The target was a Zn-ribbon domain-containing OB-fold protein from Phyllobacteriaceae.

Target sequence: MKVGRRHSSFVETFQTFQGKRELHLARCRDCHEILPYTQRLCQRHPASALEWIEASGRARLHTFTEYRISYSPAHPAPYVVAMVELEEGPRLVSTVLQEAGCELRTELVLQANFDDDGRLVFIPSS

Starting minibinder sequence: REEIKELVDQEFPNAQEVVLYRNADGDLILEFEFRDKNGNLVVGYTEAKSLDDLREILRIFDYFFRRYLQ

Co-folded model of the target and the binder:
């Protein structure tokens, strides 16, 4: 686990990791709990400093909704809104990219990745 | 069932063909359809472990639908 210790603001640090296409989680320095994704404060220790840890990117599909606009030949793949649970504990909202023939189900094993625009996505893993 | 219908009506007031059941693994499956503002038929399929999870993901979906698909 890699811990980033920086003097930059939370936003600047978060944007730095996004630019590197790295997934990092904030951890309370006082209680060592990993915070919900993008949360800036530990609820138990709101004055505590945070530290950054690099996440493995392994996750499980907790809950999801697929939808498709019917009769849209230009966009045949379903759109997915997913709640994923990282192996480190936090849940976050993202999407799952599917290959043809891949069926989504709860508990599907996922790996974090980044799309062409640098946005966090999840891909089914074997 | 009637509580799920009310939830769907709150988040998607024009939803139709609402079907709720459990699959072989015991997960809740919600299927529904609605029309967006352009008249496109949107077909939704949701899989959740509990009613609370179902409610949460539908609210998140509605948020994205209002901002992204309309």
């Amino acid at each position: 686990m890699k811990v980033g210790r920086r003097h930059s603001s939370f936003v600047e640090t978060f944007q730095t990791f996004q630019g590197k296409r790295e997934l990092h989680l904030a951890r309370c320095r006082d209680c060592h709990e990993i915070l919900p994704y993008t949360q800036r404060l530990c609820q138990r220790h709101p004055a505590s400093a945070l530290e950054w840890i690099e996440a493995s990117g392994r996750a499980r599909l907790h809950t999801f909704t697929e939808y498709r606009i019917s009769y849209s030949p230009a966009h045949p793949a379903p759109y997915v809104v997913a709640m994923v649970e990282l192996e480190e504990g936090p849940r976050l909202v993202s999407t799952v990219l599917q290959e043809a023939g891949c069926e989504l189900r709860t508990e599907l094993v996922l790996q974090a990745n980044f799309d062409d625009d640098g946005r966090l996505v999840f891909i089914p893993s074997s | 069932r009637e509580e799920i219908k009310e939830l769907v009506d709150q988040e998607f007031p024009n939803a139709q063909e609402v079907v709720l059941y459990r699959n072989a693994d015991g997960d809740l499956i919600l299927e529904f359809e609605f029309r967006d503002k352009n008249g496109n038929l949107v077909v939704g399929y949701t899989e959740a472990k509990s009613l609370d999870d179902l409610r949460e993901i539908l609210r998140i979906f509605d948020y994205f639908f209002r901002r992204y698909l309309q």

All structures and effects on binding described here were predicted by computation, not measured.

The mutant L41T/Y45R was predicted to bind more tightly than the starting design. Both positions lay on the binder's third strand, whose backbone paired with the target, and they kept their backbone hydrogen bonds to target Ser70 and Glu66. Binder Leu41 had also rested against target Ser70, and binder Tyr45 against target Phe64, and the polar replacements gave up this packing. Although binder Phe32 gained contact with target Tyr67, the contacts did not clearly explain the improvement. This mutant became the parent sequence.

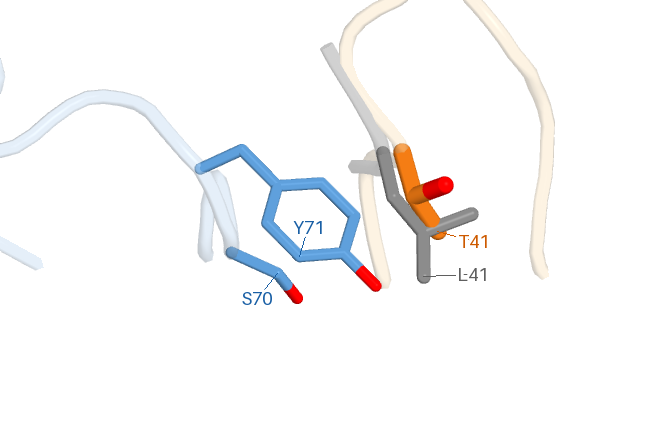
L41T is shown beside target Ser70 and Tyr71, with the old side chain in gray, the new one in orange and target residues in blue. Throughout, dashed lines are the polar contacts of just the one model drawn; some don't hold up in repeat predictions, and the text doesn't count them.

For F32L/T46I/F61E, predicted binding was far weaker, and the parent sequence was kept. In the binder's third strand, Ile46 still touched target Thr65 but lacked the hydroxyl through which threonine had hydrogen-bonded to it. Binder Phe32, in the second strand, and Phe61, in the second helix, had both packed against target Tyr67, and neither replacement did. Lost aromatic packing, the missing hydrogen bond and a new charge near a nonpolar surface may each have contributed.

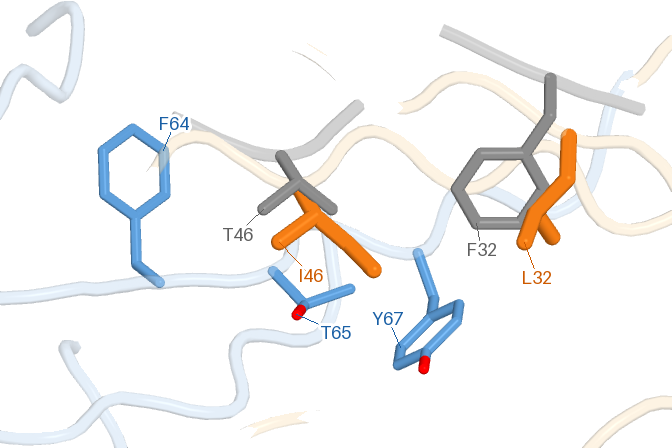
T46I and F32L are shown with target Phe64, Thr65 and Tyr67.

F65V/L69M was predicted to be neutral and was not retained. In the binder's second helix, neither Phe65 nor Val65 made a lasting target contact. The flexible binder Met69 lay against target Tyr67, whereas leucine had only grazed target Ile69, but the added packing brought the pair no net advantage.

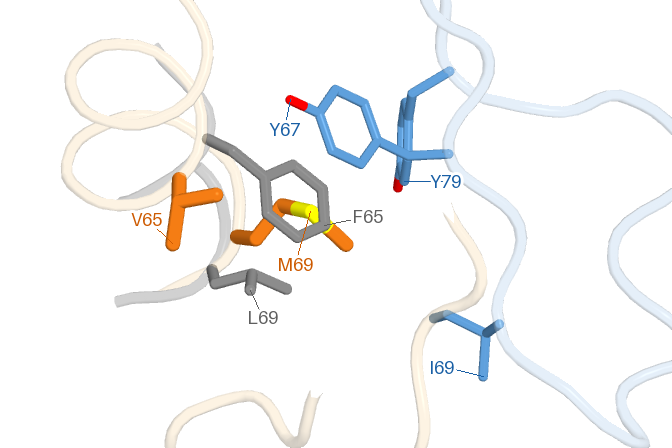
L69M and F65V are shown with target Tyr67, Ile69 and Tyr79.

E47R left predicted binding about the same. This third-strand position kept its backbone hydrogen bond and packing with target Phe64, while its other contact moved from target Thr106 to Arg105. Tolerance of a charge reversal suggested that charge mattered little here. The parent sequence kept Glu47.

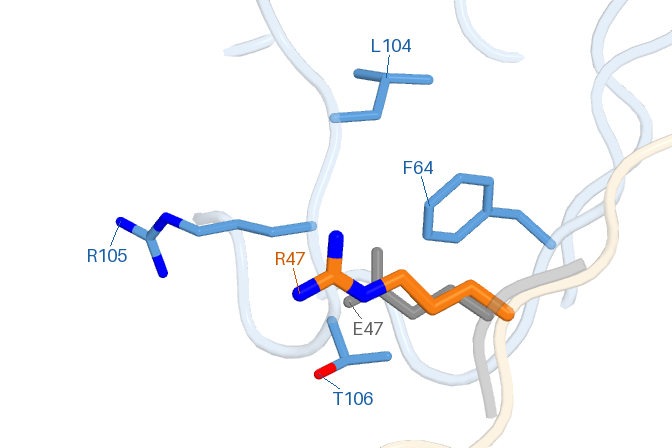
E47R is shown with target Phe64, Arg105 and Thr106.

The predicted effect of T46S was positive. Binder Ser46 preserved both the hydrogen bond and the packing with target Thr65, so the methyl group of threonine appeared dispensable. Its removal may have let the paired strands settle differently: binder Arg45 formed a salt bridge with target Glu66, and binder Thr41 gained a further hydrogen bond to target Ser70. Binder Phe32 meanwhile shifted from target Tyr67 to Thr65. The mutation was carried forward.

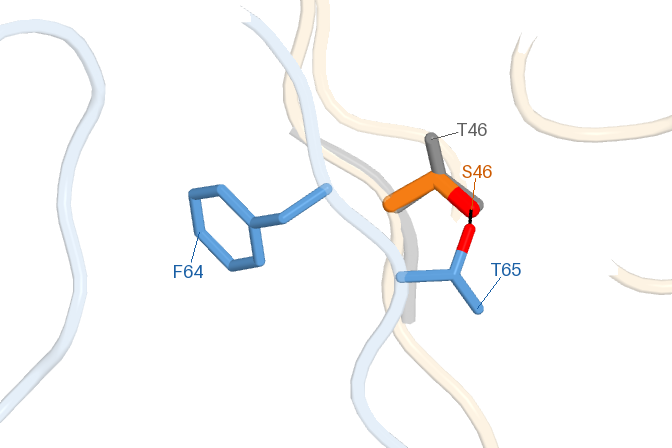
T46S is shown beside target Phe64 and Thr65.

D25N was predicted to have no appreciable effect. Neither aspartate nor its uncharged amide counterpart engaged the target consistently from this binder loop, and the parent sequence stayed as it was.

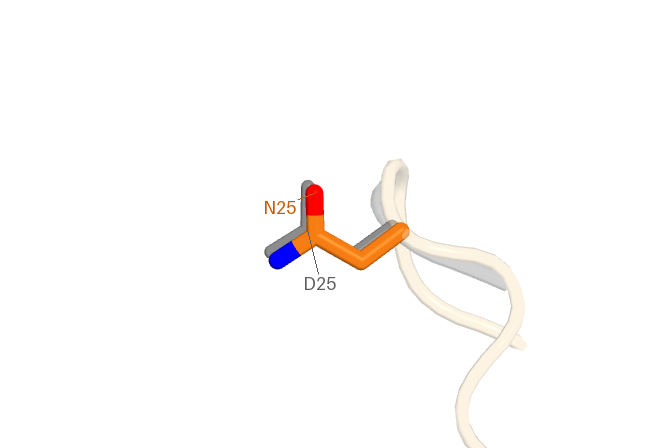
D25N is shown with no target residue near enough to be drawn.

T41L/K49Y/I57F was predicted to impair binding severely and was discarded. Binder Leu41 kept the backbone pairing with target Ser70 but lost the additional hydrogen bond seen with threonine. In a binder loop, Tyr49 offered target Glu107 a hydrogen bond in place of lysine's salt bridge. In the second helix, binder Phe57 covered the same target residues as isoleucine (Thr63, Phe64, Val81 and Ala82) and also reached Met83. The salt bridge from binder Arg45 to target Glu66 disappeared too. Lost polar interactions or an oversized ring could have been responsible, and broader contact did not imply a better fit.

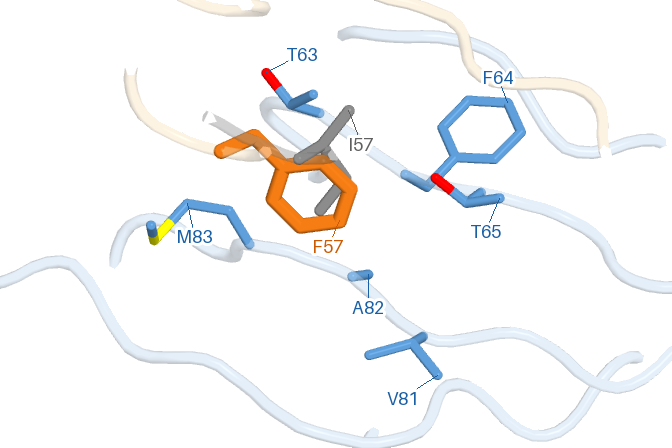
I57F is shown among target Thr63, Phe64, Thr65, Val81, Ala82 and Met83.

With D25N/G44A/E47Y, predicted binding was stronger. Binder Tyr47 kept glutamate's backbone pairing and packing with target Phe64, but left target Arg105 and Thr106 to lie against Glu66 and hydrogen-bond to it. It also gained a backbone hydrogen bond to target Thr63. A ring tipped with a hydroxyl plausibly suited these neighboring aromatic and acidic residues. Binder Asn25 and Ala44 made only glancing contacts, while binder Asp27 engaged target Thr106 more fully. Since D25N alone had been neutral, the gain probably came from one or both strand mutations. All three entered the parent sequence.

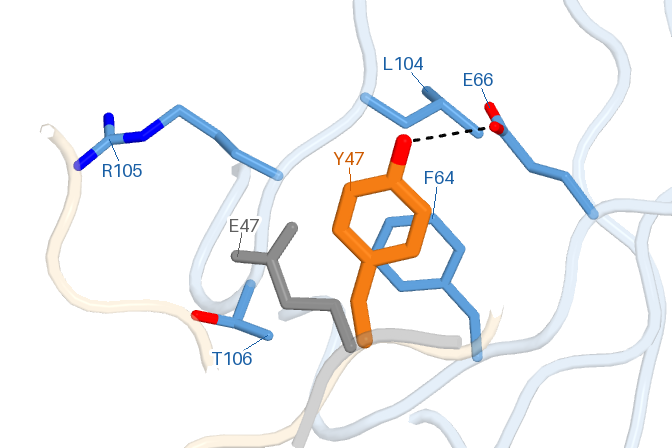
E47Y is shown with target Phe64, Glu66, Arg105 and Thr106.

The mutation A44K was predicted to be deleterious. Where binder Ala44 had only brushed the target strand, lysine pressed against target Thr65 and Tyr67. Binder Tyr47 lost its backbone hydrogen bond to target Thr63, and binder Ile57 and Ile60 lost contact with target Phe64 and Val93, respectively. Binder Arg45 formed a salt bridge with target Glu66 but also approached the like charge of target Arg68. The long side chain seemed to disturb the surrounding fit, and alanine was kept.

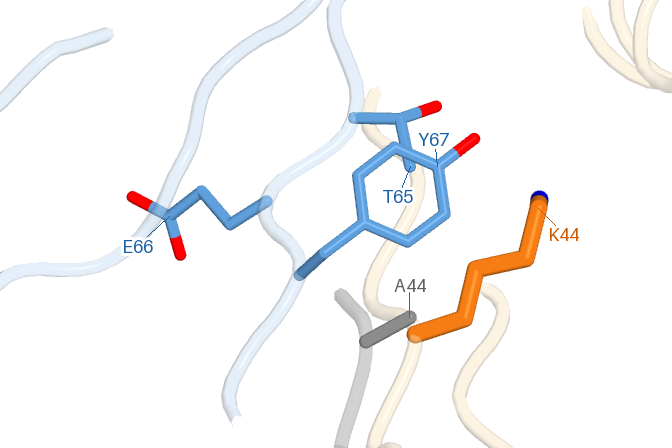
A44K is shown beside target Thr65, Glu66 and Tyr67.

The mutant V43Y/E56W/F65Y was predicted to bind more weakly than the parent sequence. Binder Tyr43 maintained the backbone pairing with target Arg68 and added packing on Ser70, and binder Trp56 settled against target Met83, which glutamate had scarcely reached. However, binder Tyr65 lost the contact that phenylalanine made with target Tyr67 in this parent. Hydrogen bonds from binder Asp27 to the backbone of target Thr106 and from binder Tyr47 to target Thr63 also vanished. These losses may have outweighed the new packing, and the mutant was set aside.

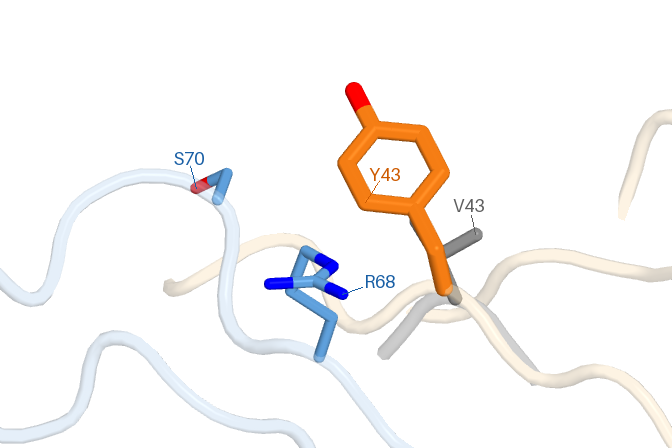
V43Y is shown with target Arg68 and Ser70.

For R45N/I60F, the predicted effect was negative, so neither mutation was kept. Binder Asn45 still paired with the backbone of target Glu66, although asparagine generally favors strands less than arginine does. In the second helix, binder Phe60 contacted target Met83 instead of Val93, the partner of isoleucine, and binder Tyr47 again lost its bond to target Thr63. Either a less stable strand or displaced helix packing could have explained the result.

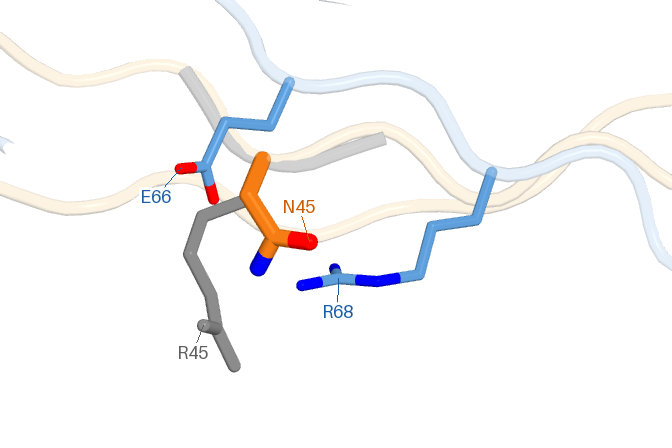
R45N is shown beside target Glu66 and Arg68.

D27Q/R45K was predicted to bind about as tightly as the parent sequence, which was retained. On the second strand, binder Gln27 reproduced aspartate's hydrogen bonds to target Thr106 and also touched Arg105. Binder Lys45 preserved the positive charge and the backbone pairing with target Glu66. A salt bridge appeared between binder Lys49 and target Glu107, without evident net benefit.

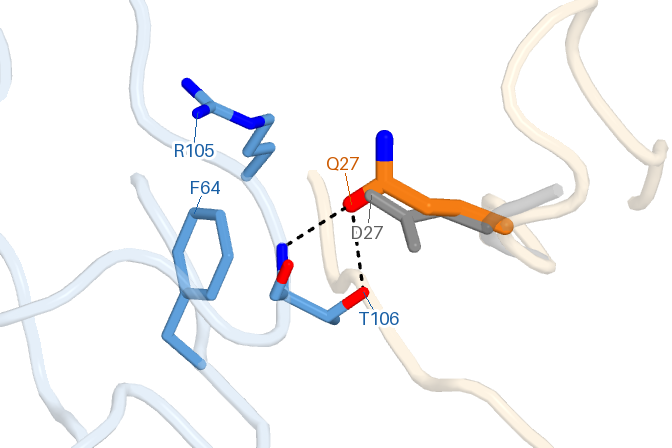
D27Q is shown with target Phe64, Arg105 and Thr106.

The predicted effect of R45Y/I60V was negligible, and the mutant was not adopted. Binder Tyr45 held the backbone bond to target Glu66, and binder Val60, branched like isoleucine but smaller, still reached target Val93. The tolerated return of tyrosine suggested that arginine was not essential at position 45.

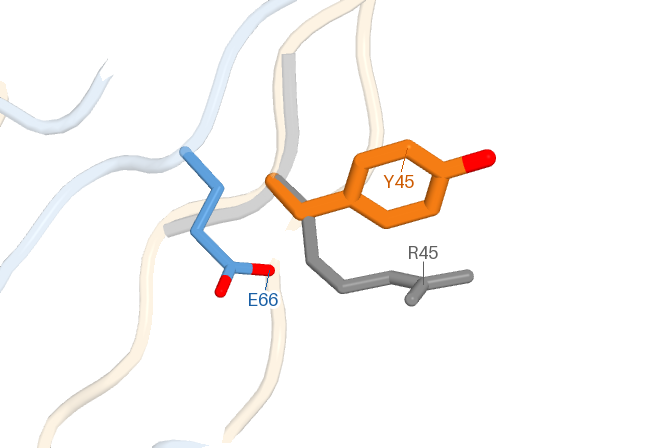
R45Y is shown next to target Glu66.

D53E/F64Y made little difference to predicted binding. In the second helix, binder Glu53 leaned against target His62, to which the shorter aspartate had hydrogen-bonded. Binder Tyr64 packed against target Val93, whereas phenylalanine had touched Val81. Each position thus traded one contact for another, and the parent sequence was unchanged.

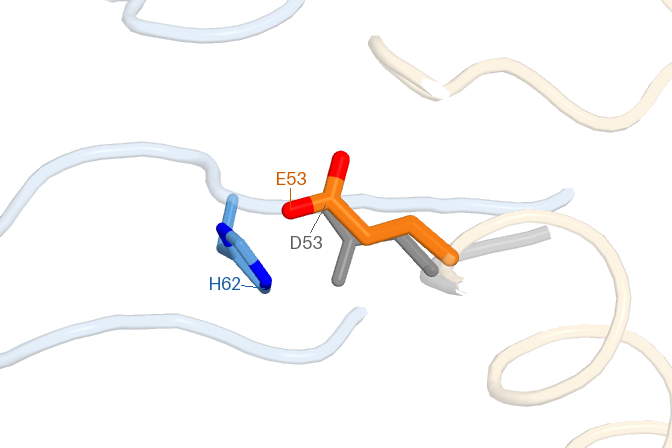
D53E is shown next to target His62.

N40H was predicted to be neutral. On the third strand, binder His40 kept asparagine's contact with target Ile69 and extended to Tyr71. This extra contact at the end of the paired strands apparently added little, and the mutation was not carried forward.

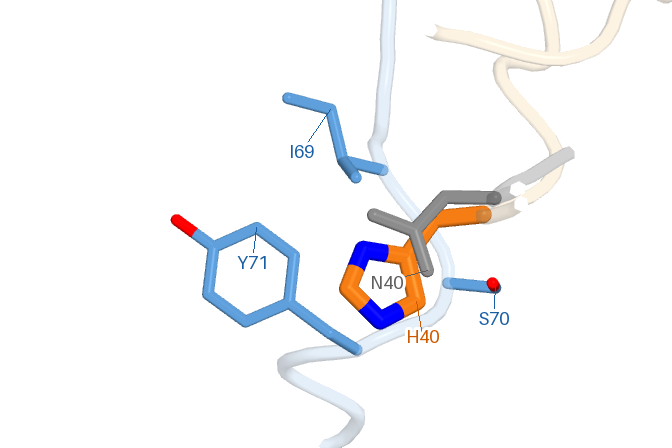
N40H is shown with target Ile69, Ser70 and Tyr71.

R45T/D53S/I60L was predicted to impair binding and was rejected. Binder Thr45, Ser53 and Leu60 preserved, respectively, the backbone pairing with target Glu66, the hydrogen bond to target His62 and the packing on target Val93. Binder Asp27 lost its bond to the backbone of target Thr106, but the contacts otherwise offered little explanation.

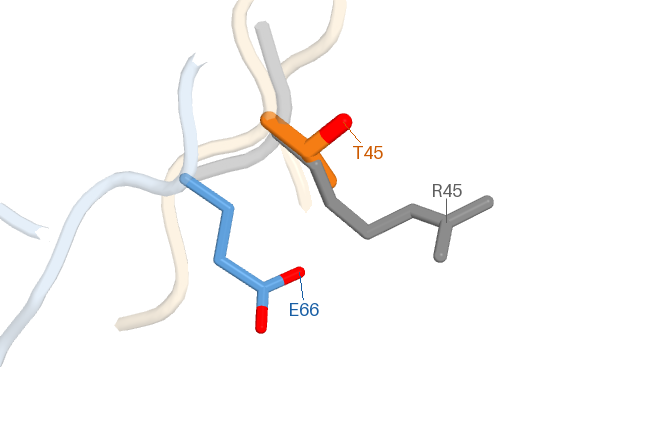
R45T is shown next to target Glu66.

The best design overall was therefore D25N/L41T/G44A/Y45R/T46S/E47Y. It was predicted to bind far more tightly than the starting design, and its interface was modelled with confidence.

Final sequence: REEIKELVDQEFPNAQEVVLYRNANGDLILEFEFRDKNGNTVVARSYAKSLDDLREILRIFDYFFRRYLQ

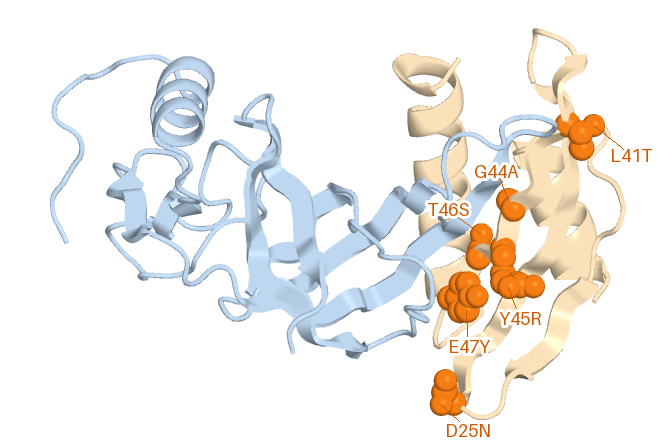
The whole final complex is shown with the target in pale blue, the binder in pale orange and the side chains that differ from the start as orange spheres.

The predictions favored a binder whose third strand paired, through the backbones of positions 41, 43, 45 and 47, with target Ser70, Arg68, Glu66 and Phe64. Along this binder strand, the clearest preferences were for serine at 46, hydrogen-bonded to target Thr65, and for small alanine over lysine at 44. Binder Thr41 and Tyr47 belonged to favorable combinations but were never tested alone, while position 45 accepted arginine, lysine or tyrosine. Beside the strand, the favored design placed binder Phe61 and Phe65 against target Tyr67, and branched aliphatic side chains at binder positions 57 and 60 against target Thr63, Phe64 and Val93. Polar side chains at binder positions 27 and 53 met target Thr106 and His62.

The predictions argued against lysine at binder position 44 and against combinations that put phenylalanine at 57 or 60, added large rings at 43 and 56, or removed the aromatic packing on target Tyr67 together with the hydroxyl at binder position 46. Larger side chains often made new contacts without improving predicted binding, particularly when existing hydrogen bonds were lost along the way.